Designing a small binder for an Escherichia coli HlyD-family secretion protein

Our target is a HlyD-family secretion protein from Escherichia coli, possibly just one domain of it. The site is a helical stretch where small and hydrophobic side chains mix with polar and charged ones.

The target sequence is: MVAVELLHAISVDTRRENTRRTVSITPQVSGRIVELNIKDNQLVNAGDLLLTIDKTPFQIAELNAQAQLAKAQSDLAKANNEANRRRHLSQNFISAEELDTANLNVKAMQASVNAAQATLKQTQWQLAQTEIRAPVSGWVTNLTTRIGDYR

We start from this 91-residue minibinder: SSFLSDDEIDDYMDDVDGMFDLLQFLNRKLFRAALDGDDDDAIEEILDALRKFRRALRRRERRSDDDDDDEVAQIYALIDIAAKIIEILLS

A model of the two together, with the target as the first chain:
Amino acid sequence: MVAVELLHAISVDTRRENTRRTVSITPQVSGRIVELNIKDNQLVNAGDLLLTIDKTPFQIAELNAQAQLAKAQSDLAKANNEANRRRHLSQNFISAEELDTANLNVKAMQASVNAAQATLKQTQWQLAQTEIRAPVSGWVTNLTTRIGDYR
Amino acid sequence: SSFLSDDEIDDYMDDVDGMFDLLQFLNRKLFRAALDGDDDDAIEEILDALRKFRRALRRRERRSDDDDDDEVAQIYALIDIAAKIIEILLS
Repeated sequence: MVAVELLHAISVDTRRENTRRTVSITPQVSGRIVELNIKDNQLVNAGDLLLTIDKTPFQIAELNAQAQLAKAQSDLAKANNEANRRRHLSQNFISAEELDTANLNVKAMQASVNAAQATLKQTQWQLAQTEIRAPVSGWVTNLTTRIGDYR
Repeated sequence: SSFLSDDEIDDYMDDVDGMFDLLQFLNRKLFRAALDGDDDDAIEEILDALRKFRRALRRRERRSDDDDDDEVAQIYALIDIAAKIIEILLS
């Protein structure tokens, strides 16, 4: 079986100043269409839900990003604990270089947390893009999309 | 035979880093299964592994309360979310 990626444009027409205008709607994420809430030539309002892409792979991606963030937060906590232990040692037991290394590791782990947070935000945005909504009011034209299509 | 045995899962349970490694491994398998449209048997194997993982975490908590921390609680919650996603996939 060959998986075919189909790109379907859904257009919403508006009229302004005696000129017909068409806004093409292209999903920002790829996936199988599981719900189609419109018919060709249907009138829609801005914000109306037009179709839904299967959320499951995107929910799992968000779950993985949450796990990666939890891991990065654990690593930061360990680095902070180590740096704290070294700060409280007398100078007879730790060099300035060893303390500097612990402090640099805290900064590295904080950068990892920041990166994991950004990834989580990206997966949350991608999950939100599974609901395709009308950007303007108008009517649906050129609807070639059907339930079960992979986009 | 089983995708991951209880003994294989116990290999990850020595510390929190191992537990996160197992969670990441299972989440990647689940992501690929969902994306590729794998059959129910493959998805059931992942669910079985998650159940074994959850049991191994419960055994560890009963044996060492001082090591029960926020990370283990987060891992529990993430396992339960993964299992819920699988229930939806199998329905």

All structures and outcomes here come from computed predictions, not from measurements. The binder faces the site with its second and fourth helices. Each round mutates the working design, meaning the best binder so far.

We begin with Leu35 to Ala, in the binder's second helix, where the leucine has no consistent contact with the target. The mutation is predicted to weaken binding, and we keep leucine. The variant cannot be placed with confidence, and the contacts do not explain the loss.

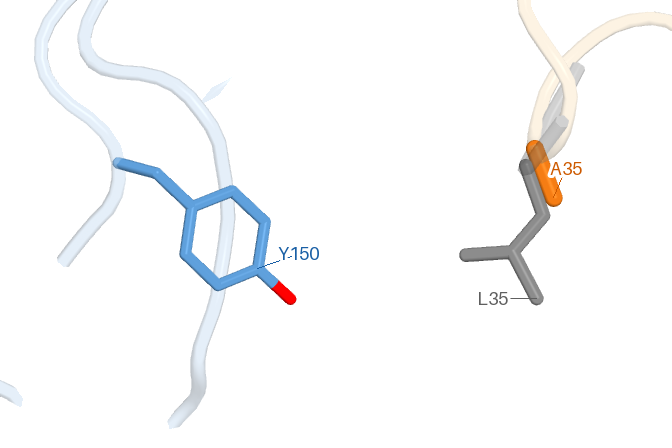
Leu35 to Ala is shown with target Tyr150, with the old side chain gray, the new one orange and the target blue, as in every close-up. The close-ups each come from a single predicted structure, whose polar contacts are dashed; the text goes by what most predictions agree on, which may be fewer bonds.

Next is Phe20 to Ala, removing a second-helix ring that rests against target Ala70 and Lys71. The model suggests that affinity ends up far lower. No reliable pose emerges. A methyl group probably cannot cover the surface that the ring did.

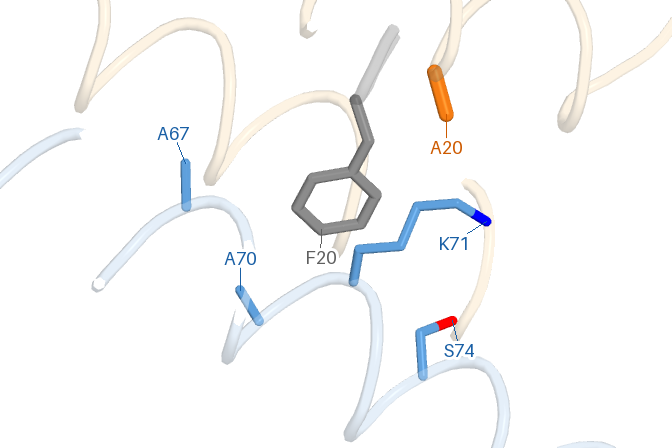
Phe20 to Ala is shown with target Ala67, Ala70, Lys71 and Ser74.

On the fourth helix, we try Leu78 to Trp, where leucine lies against target Leu63 and Ala67. The change is expected to hurt binding, so leucine stays. The resulting complex is uncertain, but the large indole may be too bulky for this space.

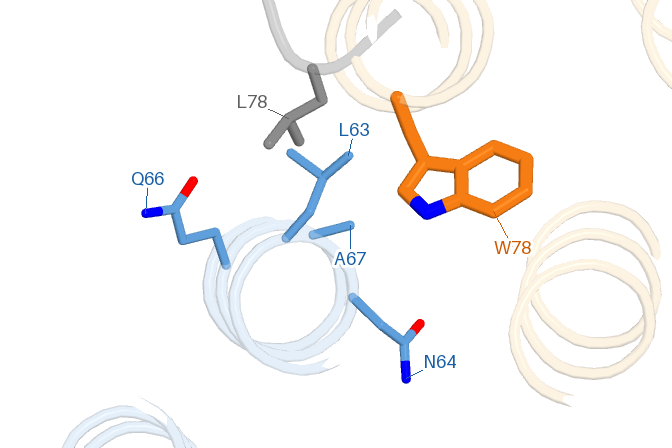
Leu78 to Trp is shown with target Leu63, Asn64, Gln66 and Ala67.

Now take Ala34 to Val, in the second helix, where alanine only grazes target Thr56 and Ile60. Swap in valine and the binder is predicted to be much stronger, so this becomes the working design. Valine nestles against target Thr56, Pro57 and Ile60. Its extra methyl groups likely fill a hydrophobic gap.

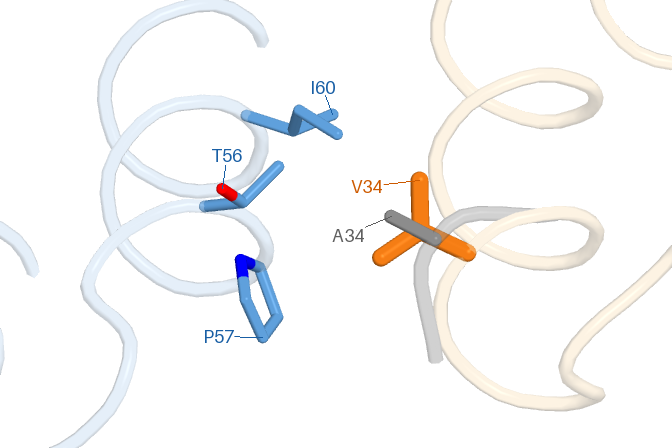
Ala34 to Val is shown with target Thr56, Pro57 and Ile60.

Asp68 to Tyr alters a binder loop residue with no lasting target contact. This variant is likely on par with the working design, and we leave it behind. Tyrosine finds no steady partner either, which presumably explains the indifference.

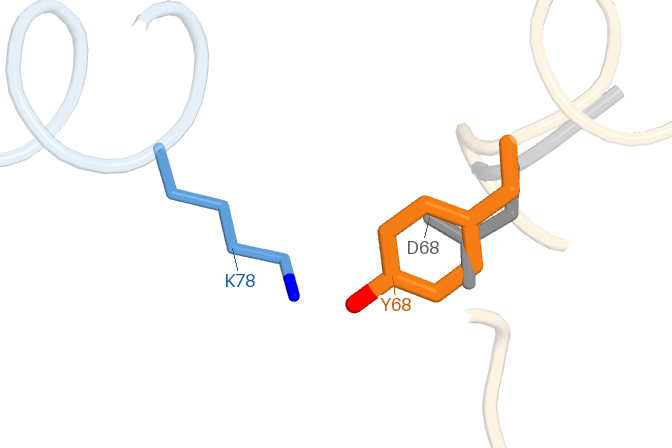
Asp68 to Tyr is shown with target Lys78.

We return to the ring over target Ala70 and Lys71 with Phe20 to Leu. This yields a binder predicted to grip far less firmly, and its placement is unresolved. Hydrophobicity alone seems insufficient here; the reach or flat face of the ring may matter.

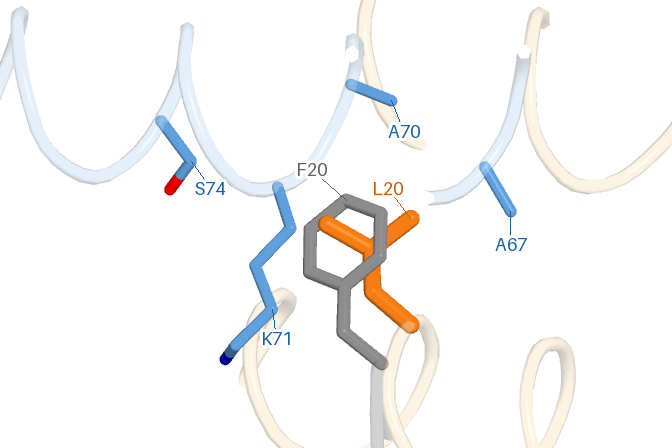
Phe20 to Leu is shown with target Ala67, Ala70, Lys71 and Ser74.

The next round pairs Phe20 to Ile with Gln74 to Asn. The phenylalanine covers target Ala70 and Lys71, while the fourth-helix glutamine also meets Ala70. Together they are predicted to weaken binding greatly, and both are dropped. There is no trustworthy pose. Losing the ring could be enough, given the earlier rounds, but we cannot separate the effects.

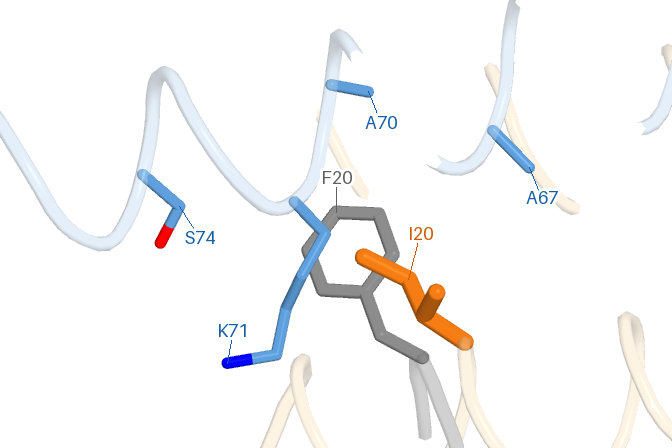
Phe20 to Ile, with the variant overlaid on the earlier design's pose, is shown with target Ala67, Ala70, Lys71 and Ser74.

Consider Asn27 to Leu, in the second helix. Asparagine touches target Leu63 and hydrogen-bonds to target Asn64. The model suggests higher affinity, and we carry the mutation forward. Leucine gives up the hydrogen bond but lies against both residues. Nonpolar contact beside the target's leucine is probably worth more than that bond.

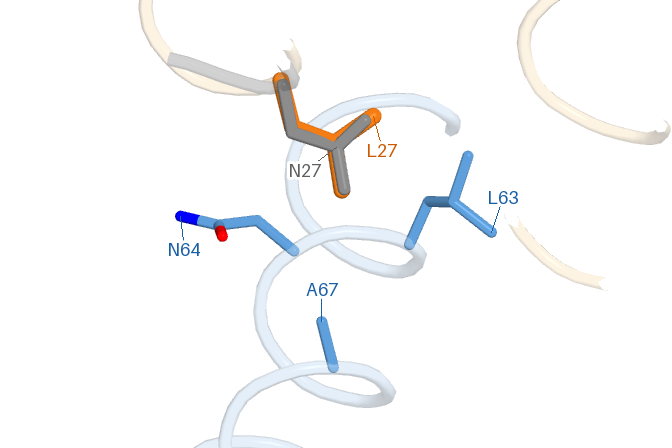
Asn27 to Leu is shown with target Leu63, Asn64 and Ala67.

Now we combine Phe20 to Tyr, over target Ala70 and Lys71, with Ile81 to Pro, where the fourth helix touches target Leu63. The pair is expected to hurt binding badly, and we keep neither. The model cannot settle on a complex. Proline may disrupt the helix, and tyrosine's hydroxyl may fit poorly, but neither is tested alone.

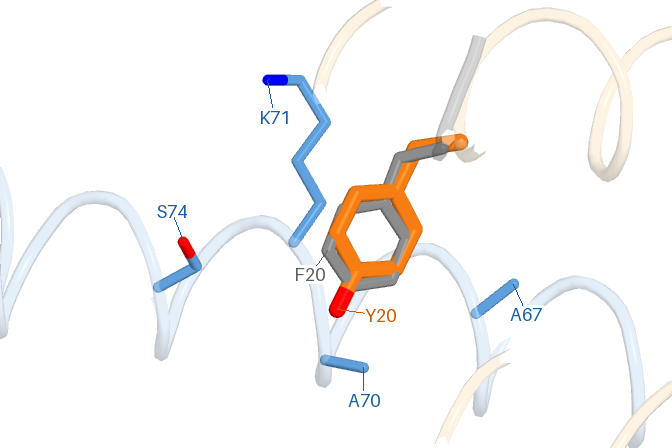
Phe20 to Tyr is shown with target Ala67, Ala70, Lys71 and Ser74.

Leu23 to Tyr changes the second-helix residue resting on target Ala67. With tyrosine, the binder is predicted to be much weaker. No dependable arrangement appears. The helices probably approach too closely over this alanine to admit a large ring.

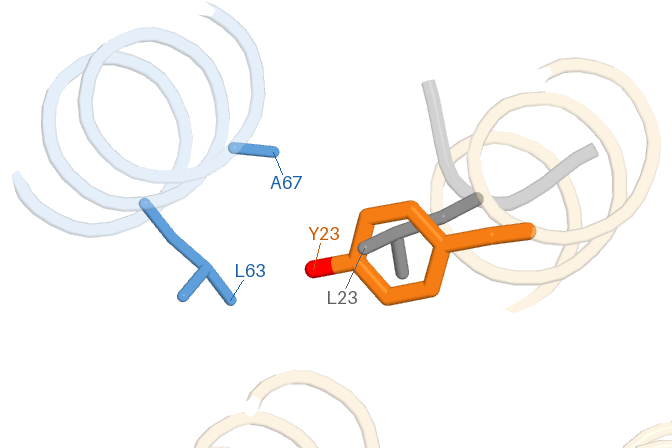
Leu23 to Tyr is shown with target Leu63 and Ala67.

At that same contact with target Ala67, we try Leu23 to Asn. The result is likely level with the working design, which keeps its leucine. Asparagine only brushes target Asn64 and Ala67, and the binder shifts. Binder Phe20 moves from target Ala70 to Ala67, while binder Gln24 gains target Gln68 and binder Leu35 gains target Pro57. Meanwhile, binder Asp17 loses its salt bridge to target Lys78, and binder Leu27 leaves target Leu63. These gains and losses may roughly cancel.

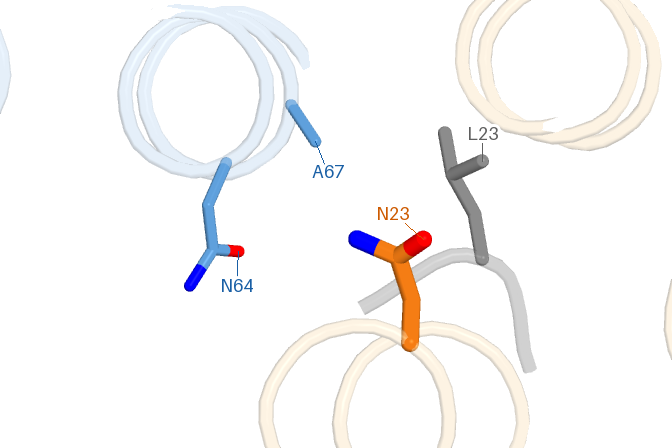
Leu23 to Asn is shown with target Asn64 and Ala67.

Then comes Gln74 to Val, where the binder's glutamine now only skims target Ala70 and Gln73. This yields a binder predicted to hold about as firmly, so glutamine remains. Valine does settle against target Ala70, but that small contact apparently adds little.

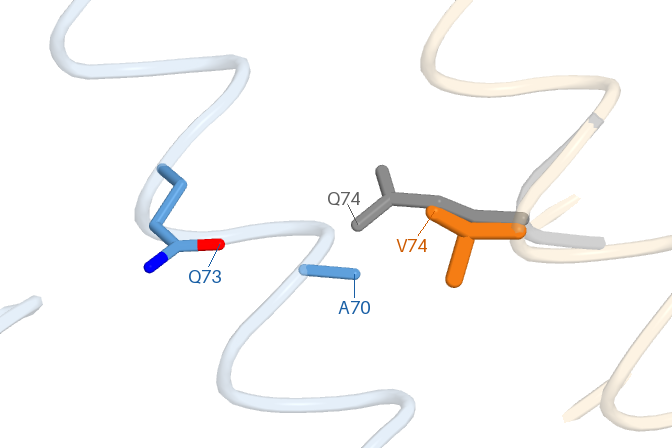
Gln74 to Val is shown with target Ala70 and Gln73.

We next pair Leu23 to Met with Ala82 to Val. Leucine sits on target Ala67, and the fourth-helix alanine lightly touches target Leu63. The combination is predicted to weaken binding sharply and is set aside. Methionine makes no stable target contact, valine still only grazes target Leu63, and binder Asp17 loses its salt bridge to target Lys71. Either mutation might disturb how the helices sit.

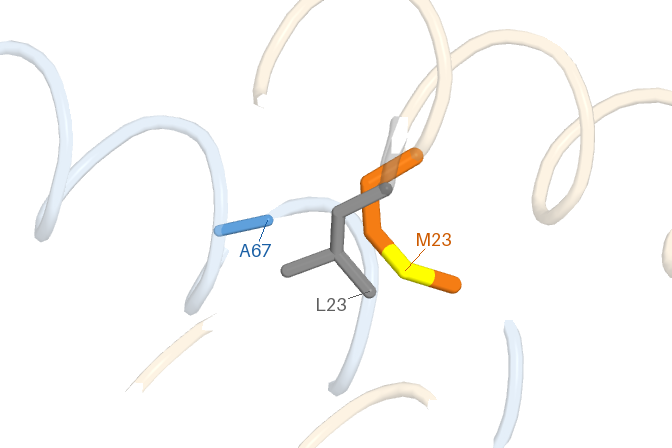
Leu23 to Met is shown with target Ala67.

Another round joins Gln24 to Asp and Phe31 to Met, both in the second helix. Glutamine skims target Asn64, Ala67, Gln68 and Lys71, while phenylalanine covers target Pro57, Ile60 and Ala61. The model suggests higher affinity, so both enter the working design. Aspartate hydrogen-bonds to target Gln68, methionine keeps the ring's partners, and binder Gln74 closes onto target Ala70. The new bond or methionine's flexibility could help, but we cannot credit either alone.

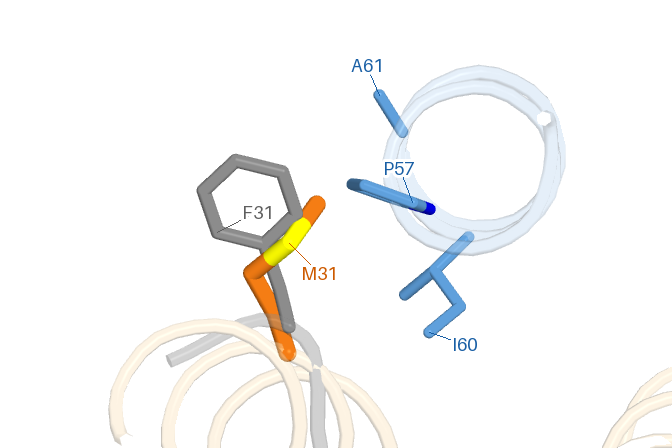
Phe31 to Met is shown with target Pro57, Ile60 and Ala61.

Asp17 to Gln removes a second-helix charge that forms salt bridges with target Lys71 and Lys78 but also lies near target Asp75. The change is predicted to be about neutral, and aspartate stays. Glutamine makes only glancing contact with target Lys71 and Asp75. Binder Gln74 also loses target Ala70, and binder Leu78 loses target Gln66. Relief from like-charge repulsion may offset these losses and the missing bridges.

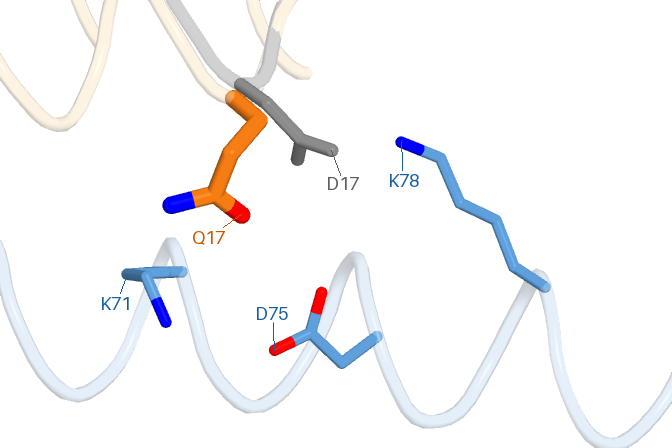
Asp17 to Gln is shown with target Lys71, Asp75 and Lys78.

We turn to Met31 to Trp, where methionine lies across target Pro57, Ile60 and Ala61. Put in tryptophan and the binder is expected to be far weaker, so methionine remains. The pose becomes uncertain. This patch accommodates both phenylalanine and methionine, so the indole probably exceeds the available room.

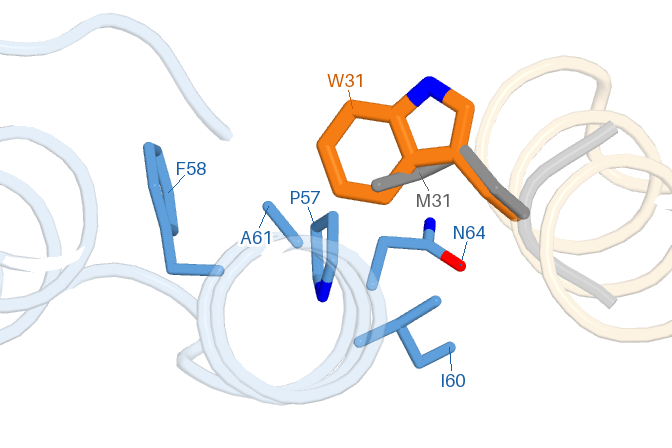
Met31 to Trp is shown with target Pro57, Phe58, Ile60, Ala61 and Asn64.

The best design overall carries Ala34 to Val, Asn27 to Leu, Gln24 to Asp and Phe31 to Met. It is predicted to bind far better than the starting design, with a confidently modelled interface.

Its sequence is: SSFLSDDEIDDYMDDVDGMFDLLDFLLRKLMRAVLDGDDDDAIEEILDALRKFRRALRRRERRSDDDDDDEVAQIYALIDIAAKIIEILLS

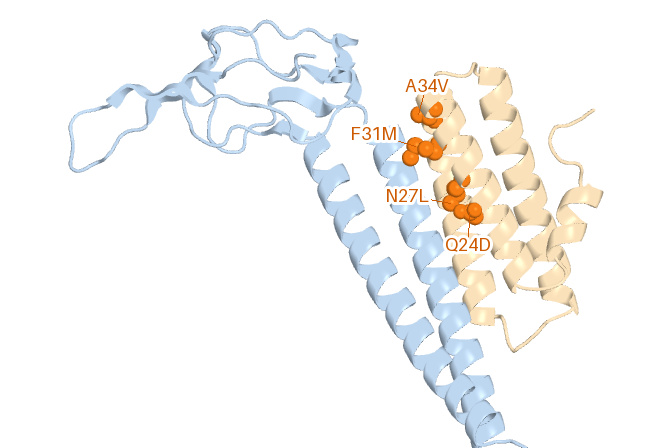
The final complex is shown with the target pale blue, the binder pale orange and the side chains that differ from the start as orange spheres.

So what does this target want? The predictions favor a continuous, well-fitted hydrophobic surface. On the binder's second helix, that means valine at 34 against target Thr56 and Ile60, leucine at 27 against target Leu63 and Asn64, and methionine or phenylalanine at 31 over target Pro57, Ile60 and Ala61. They favor keeping Phe20 over target Ala70, Lys71 and Ser74, and Leu35, which reaches target Pro57 in the final model. Leucine suits position 23 over target Ala67, although asparagine is tolerated with a shifted pose.

The binder's fourth helix supports this surface, with Leu78 against target Leu63, Gln66 and Ala67, and with Ile81, Ile85 and Leu89 continuing along the site. Polar positions appear more forgiving: the binder's Asp17, Asp68 and Gln74 each accept a replacement with little predicted change. Binder Asp24 offers a hydrogen bond to target Gln68, though its benefit is seen only alongside Met31.

The predictions argue against smaller aliphatic side chains at binder position 20, alanine at 35, tyrosine at 23 and tryptophan at 31 or 78, and general chemistry cautions against proline within a helix. They favor filling small gaps with modest hydrophobic side chains while leaving the helices room to sit close.